Designing a nanobody against emfourin

The target is the protealysin inhibitor emfourin from Bacteroidota, possibly a single domain of it.

Target sequence: MRYRIEISGGFSGIPKTYEGRANIEKEQLEKIIHYLEENTNESNPDLRDGQQYSFQIEEGTQSHSALFTEKSLPTELRQLLEQLAHPN

Starting nanobody, numbered sequentially rather than by an antibody scheme: EVQLQASGGGLVQAGGSLRLSCAASGRTSSINRMAWFRQAPGKEREFVTAISWSSGSTSYTDSVKGRFTISRDNAKNTVYLEMNSLKPEDTAVYYCATNNLLFIINPSNSNLYPYWGQGTQVTVSS

Backbone model:
Amino acid sequence: MRYRIEISGGFSGIPKTYEGRANIEKEQLEKIIHYLEENTNESNPDLRDGQQYSFQIEEGTQSHSALFTEKSLPTELRQLLEQLAHPN
Amino acid sequence: EVQLQASGGGLVQAGGSLRLSCAASGRTSSINRMAWFRQAPGKEREFVTAISWSSGSTSYTDSVKGRFTISRDNAKNTVYLEMNSLKPEDTAVYYCATNNLLFIINPSNSNLYPYWGQGTQVTVSS
Repeated sequence: MRYRIEISGGFSGIPKTYEGRANIEKEQLEKIIHYLEENTNESNPDLRDGQQYSFQIEEGTQSHSALFTEKSLPTELRQLLEQLAHPN
Repeated sequence: EVQLQASGGGLVQAGGSLRLSCAASGRTSSINRMAWFRQAPGKEREFVTAISWSSGSTSYTDSVKGRFTISRDNAKNTVYLEMNSLKPEDTAVYYCATNNLLFIINPSNSNLYPYWGQGTQVTVSS
């Protein structure tokens, strides 16, 4: 799995990017992709405050992306981000 | 909260077999993955194996592949570790652990498991 996650907005206004490759079980990769596809067309227009989160996942020739706000970012994807940011 | 009870340890000769059990209780509906870790005296705790609760997909550390088998019984909220062809190097306290993470990049990362059993001693004599 190749990934790129961008965090923008918030207090500093300085974007952060987490990108790389991760070895992941095919079943989990399919779950991640399905989760992103379920949220791809969702507009999250709560623009009052906070960070925006852009998830991009590539597998072979397929690319999947979704955009979230601080309020709309699911706990499951926040936990995934923490794992990718701290890959021990 | 989830509580874990590991059992089935003991003393066995090299080449022998043991079966460990880990029973979960409490808020078990949130379990997503169960794992076994082990810690030998004076060593860091190391990953042994994990199983996905929903799919039954498994992972193993290289040193136990072909000798150890993890399985689950979701109705009993229990996982089992069948250990065959045991070696003195397998001597350790074996801990079961669980998490509720939907996605896991590295199932061997012990920091991803908030709930741990007390462990069960396995001793393999030569």

Every structure and binding change described here is a computational prediction, not an experimental observation.

Step 1. Problem: Does Arg33Asn improve complementarity with the target? Solution: No, predicted binding is about unchanged. In the binder's CDR1, Arg33 forms a salt bridge with target Glu25, whereas Asn33 makes no steady contact. The charge pair therefore seems dispensable, and the starting design remains the incumbent, the best so far.

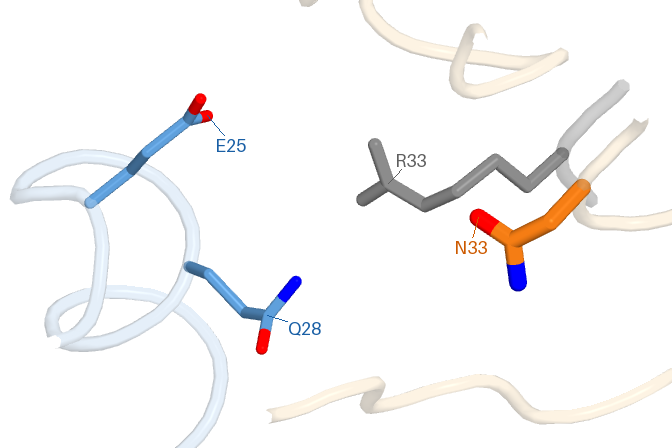
Arg33Asn near target Glu25 and Gln28, with the old side chain gray, the new one orange and target residues blue. Throughout, dashed lines are the polar contacts of just the one model drawn; the text counts only contacts that most of the models share.

Step 2. Problem: Is the Asn109His variant predicted to be the better binder? Solution: No, it is predicted worse. Asn109 in CDR3 only grazes target Asn88, and with histidine the complex cannot be placed confidently. So slight a contact does little to explain the loss.

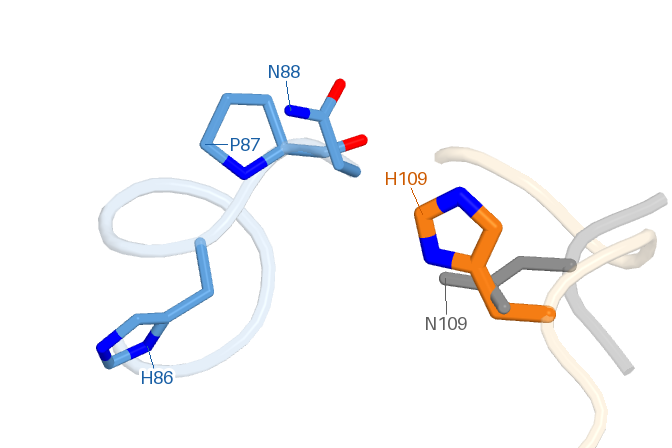
Asn109His near target His86, Pro87 and Asn88.

Step 3. Problem: Summarise the binding consequence of Ser52Phe. Solution: Greatly reduced predicted binding. Ser52 in CDR2 brushes target Glu27, while the phenylalanine variant has no reliable pose. A bulky, nonpolar ring probably fits poorly beside this acidic side chain.

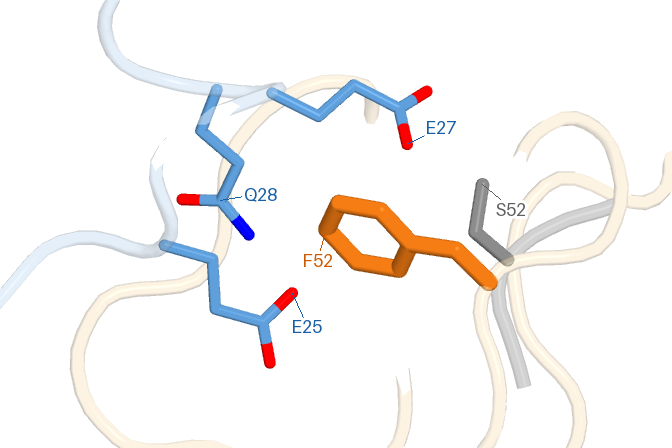
Ser52Phe near target Glu25, Glu27 and Gln28.

Step 4. Problem: What verdict would you give Leu101Asn+Phe103Leu? Solution: Unfavourable; predicted binding falls sharply. In CDR3, Leu101 rests on target Gln79, and Phe103 nestles among the target's helical residues Lys31, Ile32, Tyr35, Glu76, Leu77 and Leu80, with a backbone hydrogen bond to Gln83. The variant gives no convincing pose. Lost hydrophobic packing is a likely cause, though the blame cannot be divided.

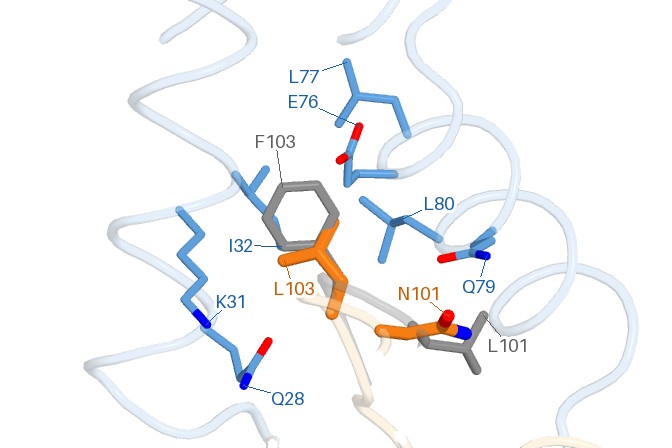
Leu101Asn+Phe103Leu near target Gln28, Lys31, Ile32, Glu76, Leu77, Gln79 and Leu80.

Step 5. Problem: Does Ile104Val+Pro114Ala improve the fit to the target? Solution: Yes, predicted binding improves. In CDR3, valine keeps isoleucine's backbone hydrogen bond to target Gln28, and neither residue at 114 makes steady contact. Binder Ile105 gains packing against target Gln83, suggesting that the loop settles differently. Neither mutation can be credited alone, and both enter the incumbent.

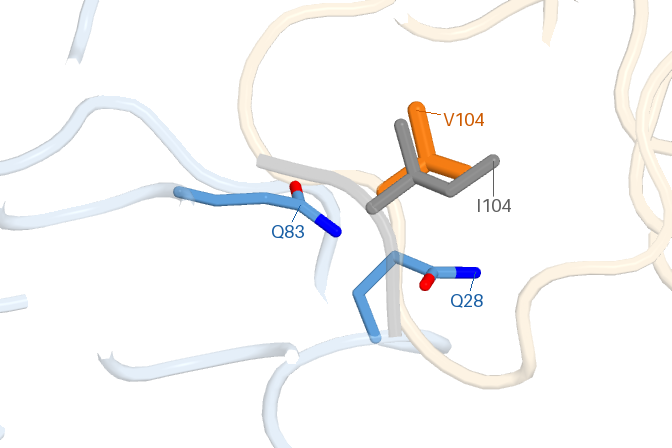
Ile104Val near target Gln28 and Gln83.

Step 6. Problem: Is Val104Asn+Asn111Tyr predicted to be the better binder? Solution: No, it is predicted worse. Asn104 retains the backbone hydrogen bond to target Gln28, while Tyr111, also in CDR3, loses asparagine's faint touch on target Asn88. These small differences reveal neither the cause nor the mutation responsible.

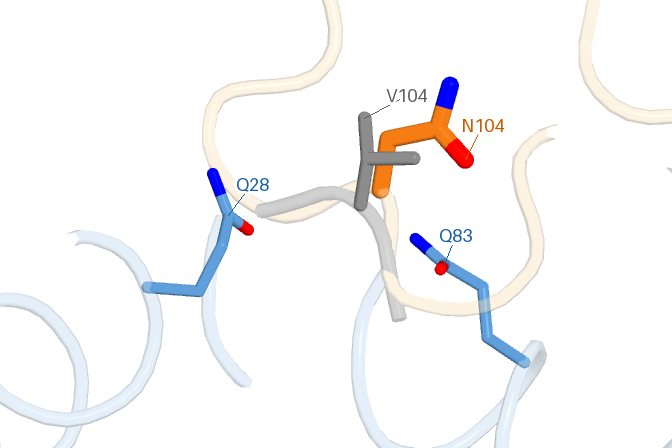
Val104Asn near target Gln28 and Gln83.

Step 7. Problem: Summarise the binding consequence of Ser52Asn. Solution: Essentially unaltered predicted binding. The incumbent's Ser52 hydrogen-bonds to target Glu27; asparagine keeps that bond and also bonds to and packs against target Glu25. Binder Phe103 gains contact with target Gln28, and binder Ile105 trades target Gln83 packing for Ala22. A modest polar side chain appears acceptable, but the extra contacts bring no clear gain, so serine stays.

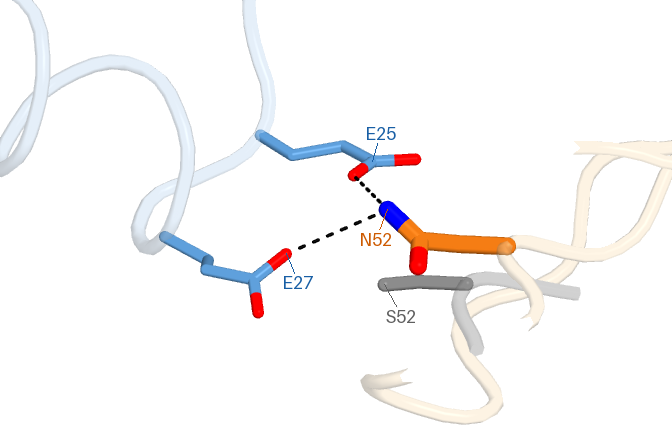
Ser52Asn near target Glu25 and Glu27.

Step 8. Problem: What verdict would you give Phe103Ala? Solution: Unfavourable; predicted binding drops steeply. The binder's Phe103 lies against target Lys31, Ile32, Tyr35, Glu76 and Leu80, and without its ring no dependable pose emerges. Alanine's methyl group presumably cannot fill this space, which marks Phe103 as an anchor.

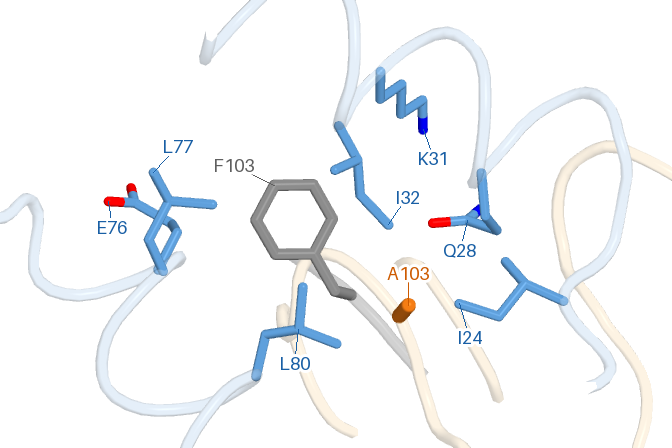
Phe103Ala near target Ile24, Gln28, Lys31, Ile32, Glu76, Leu77 and Leu80.

Step 9. Problem: Does Ser30Gly improve complementarity with the target? Solution: Predicted binding does improve. Neither serine nor glycine at this CDR1 position makes steady target contact, so the contacts offer no explanation. Glycine's backbone freedom might help the loop adopt a useful shape. Gly30 joins the incumbent.

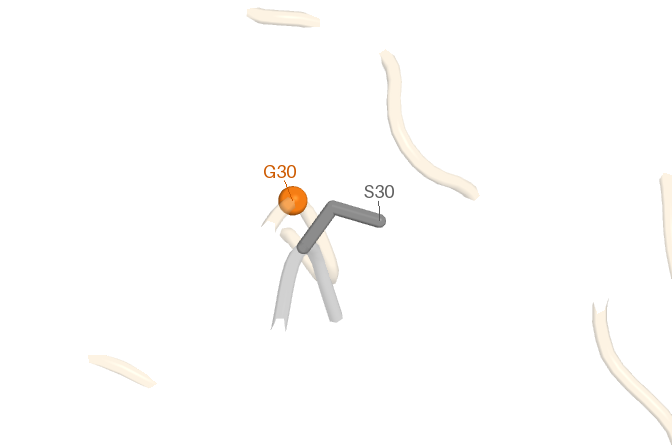
Ser30Gly, with no target residue close enough to be drawn.

Step 10. Problem: Is Asn32Glu+Ser55Gln predicted to be the better binder? Solution: No, it is predicted far worse. Asn32 in CDR1 skims target Gln28 and Lys31, while Ser55 in CDR2 hydrogen-bonds to and packs against target Glu27. The variant cannot be positioned with confidence. Longer side chains may crowd the site, or the new negative charge may repel nearby target glutamates, but the effects are not separable.

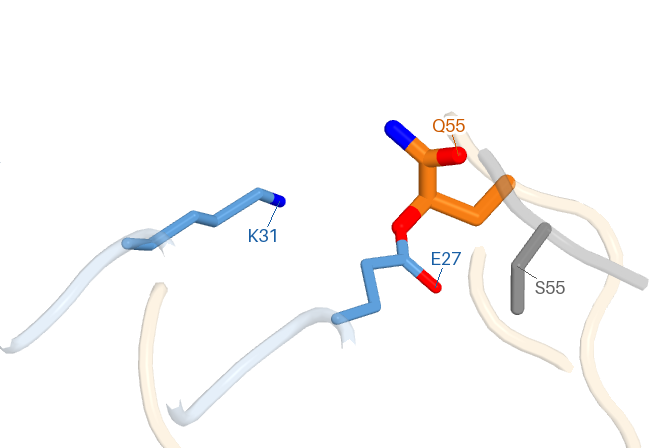
Ser55Gln near target Glu27 and Lys31.

Step 11. Problem: Summarise the binding consequence of Asn32Tyr. Solution: Much reduced predicted binding. Tyrosine loses asparagine's light touch on target Gln28 and Lys31. The binder also loses its Arg33 salt bridge to target Glu25 and its Ser52 hydrogen bond and Ser55 packing with target Glu27. Binder Phe103 and Ile105 pick up target Gln28 and Ala22 respectively, without compensating. The large ring may displace CDR1 and CDR2.

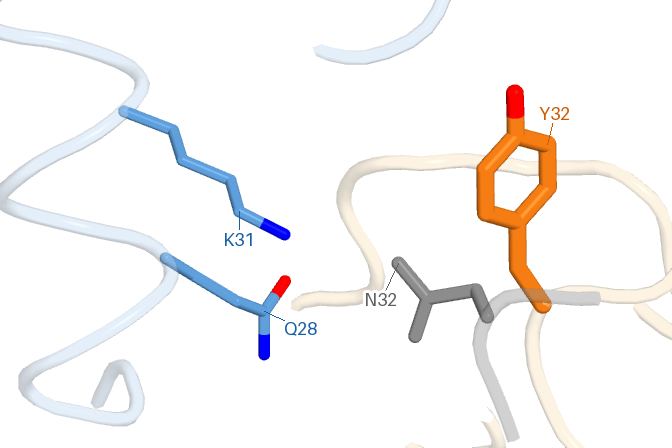
Asn32Tyr near target Gln28 and Lys31.

Step 12. Problem: What verdict would you give Ser57Asn? Solution: Neutral; predicted binding is roughly flat. Both residues make only glancing contact with target Glu25, so this CDR2 position seems to accept either polar side chain. The incumbent keeps serine.

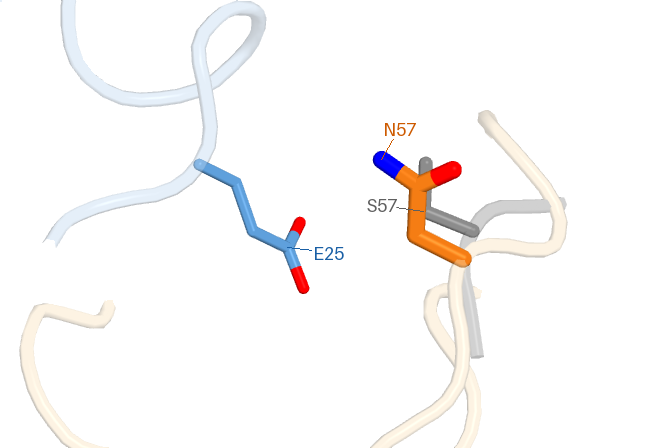
Ser57Asn near target Glu25.

Step 13. Problem: Does Leu112Ser improve the fit to the target? Solution: No, predicted binding worsens greatly. Leu112 in CDR3 leans on target Gln83, and the serine variant has no trustworthy pose. A short polar side chain probably cannot replace leucine's nonpolar surface.

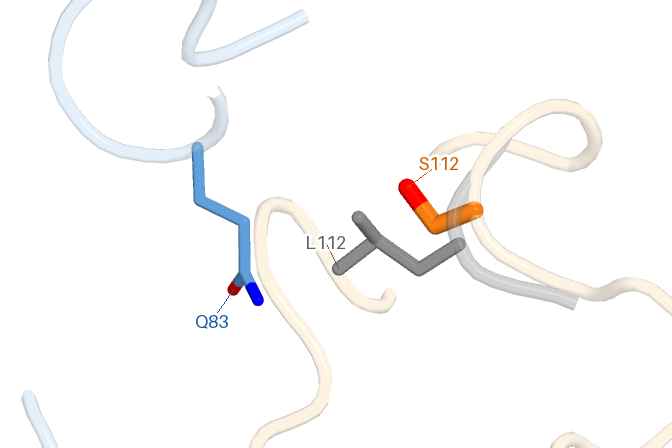
Leu112Ser near target Gln83, with the variant laid onto the earlier design's pose.

Step 14. Problem: Is Ser55Met+Val104Ala predicted to be the better binder? Solution: No, it is predicted far worse. Binder Ser55 engages target Glu27 and the Val104 backbone bonds to target Gln28, but the variant's placement is uncertain. Methionine lacks serine's hydroxyl, and alanine may support the loop less well; either could be responsible.

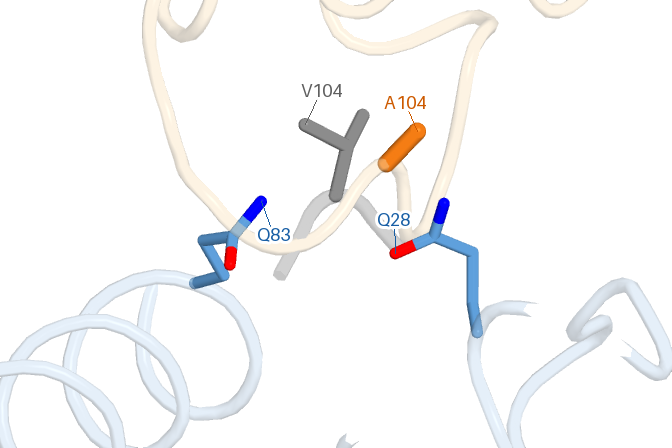
Val104Ala near target Gln28 and Gln83.

Step 15. Problem: Summarise the binding consequence of Ser52Tyr+Ile105Pro. Solution: Severely reduced predicted binding. Binder Ser52 bonds to target Glu27, while Ile105 in CDR3 packs against target Ile24, Leu80, Gln83 and Leu84 and makes a backbone hydrogen bond to Gln83. The variant yields no credible pose. Tyrosine recalls the bulky ring of step 3, and proline constrains the backbone and lacks an amide hydrogen, so both are suspect.

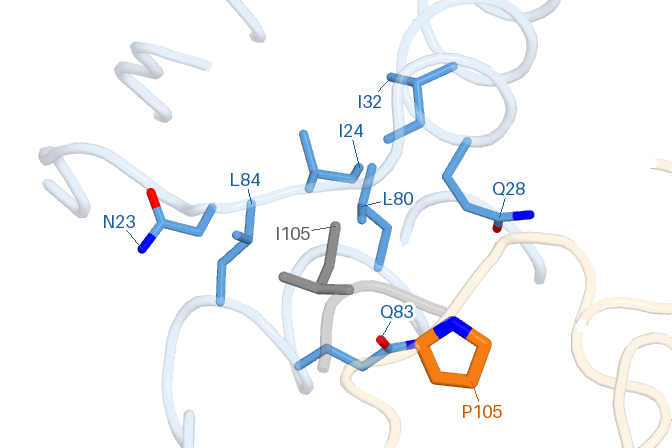
Ile105Pro, laid onto the earlier design's pose, near target Asn23, Ile24, Gln28, Ile32, Leu80, Gln83 and Leu84.

Step 16. Problem: What verdict would you give Asn109Thr? Solution: Unfavourable; predicted binding goes down. The incumbent's Asn109 packs against target Asn88, whereas threonine only brushes Pro87 and Asn88. Looser contact with the end of the target chain may account for the decline.

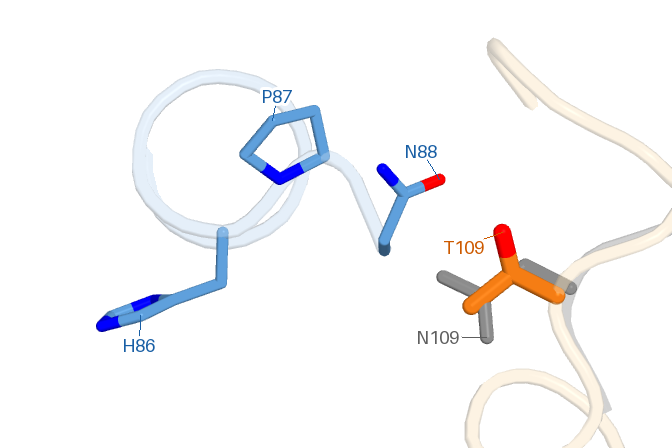
Asn109Thr near target His86, Pro87 and Asn88.

Step 17. Problem: Does Arg33Tyr improve complementarity with the target? Solution: Yes, predicted binding improves. Tyrosine gives up the salt bridge to target Glu25 and lies against target Gln28. Binder Asn32 gains a hydrogen bond to that glutamine, and binder Ser57 now packs on Glu25. Since asparagine was neutral in step 1, the benefit probably comes from the ring and these adjustments, not from removing the charge. Tyr33 enters the incumbent.

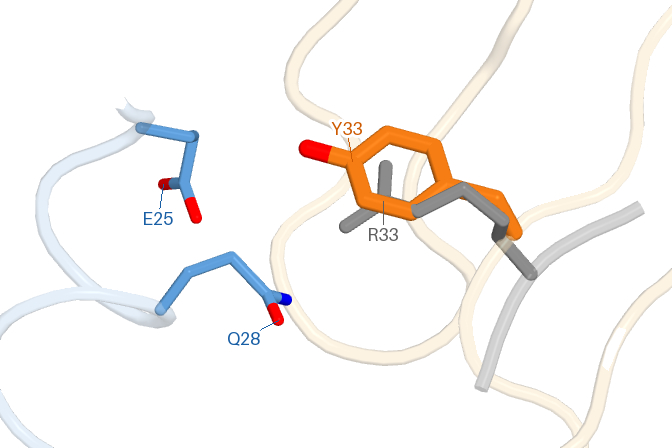
Arg33Tyr near target Glu25 and Gln28.

Step 18. Problem: Is Asn109Val predicted to be the better binder? Solution: No, it is predicted comparable. Valine preserves the packing on target Asn88 that the similarly shaped threonine loosened, suggesting that this contact matters more than polarity. The incumbent keeps asparagine.

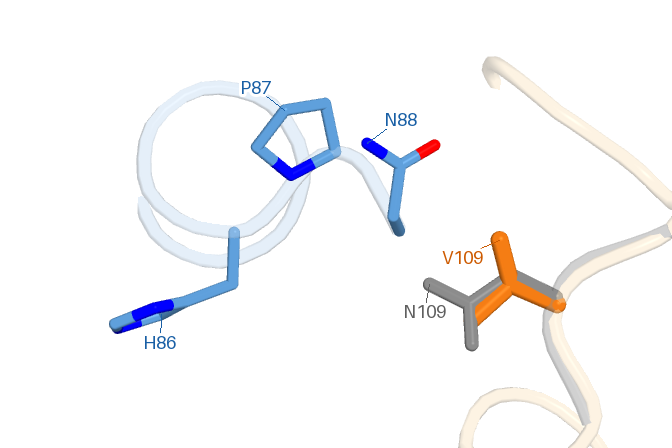
Asn109Val near target His86, Pro87 and Asn88.

Step 19. Problem: Summarise the binding consequence of Leu112Ala. Solution: Reduced predicted binding. Alanine loses leucine's contact with target Gln83. Binder Ser55 also stops packing on target Glu27, and binder Leu102 loses a backbone hydrogen bond to target Lys31. Together with step 13, this suggests that leucine's bulk steadies the wider interface.

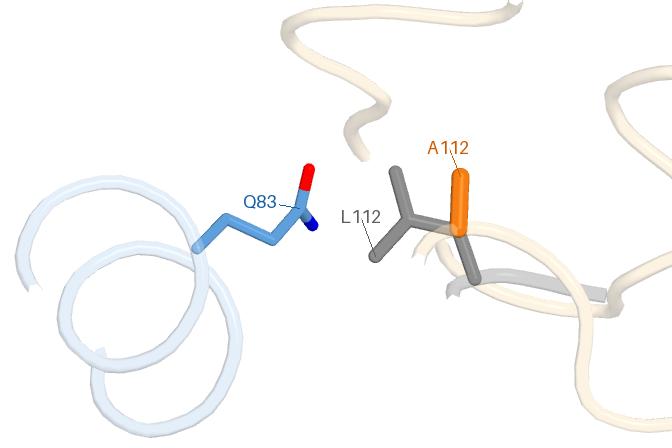
Leu112Ala near target Gln83.

The best design overall carries Ser30Gly+Arg33Tyr+Ile104Val+Pro114Ala. It is predicted to bind far better than the start, with moderate confidence in the modelled interface.

Final sequence: EVQLQASGGGLVQAGGSLRLSCAASGRTSGINYMAWFRQAPGKEREFVTAISWSSGSTSYTDSVKGRFTISRDNAKNTVYLEMNSLKPEDTAVYYCATNNLLFVINPSNSNLYAYWGQGTQVTVSS

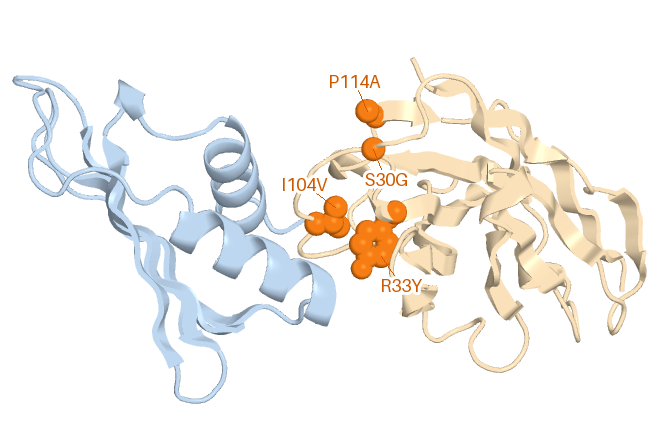
The whole final complex, with the target pale blue, the binder pale orange and side chains that differ from the start as orange spheres.

For this target, the predictions favour a hydrophobic CDR3 laid against its helices. Binder Phe103 supplies a large ring among target Lys31, Ile32, Tyr35, Glu76 and Leu80, flanked by binder Leu101, Leu102 and Ile105. Binder Leu112 provides nonpolar bulk against target Gln83, and the backbone at binder positions 102 to 105 bonds to target Lys31, Gln83 and Gln28.

Beside the target's acidic Glu25 and Glu27, the models favour small polar CDR2 residues, with serines at 52, 54, 55 and 57. Target Gln28 suits binder Asn32 and Tyr33, and target Asn88 accepts asparagine or valine at binder position 109. Gly30 and the Val104 and Ala114 pair are also favoured, for less evident reasons.

The predictions argue against shrinking binder Phe103 or Leu112, placing aromatic rings at 32 or 52, and using histidine or threonine at 109. Longer side chains at 55 and proline at 105 also warrant caution, although they appear only in paired mutations.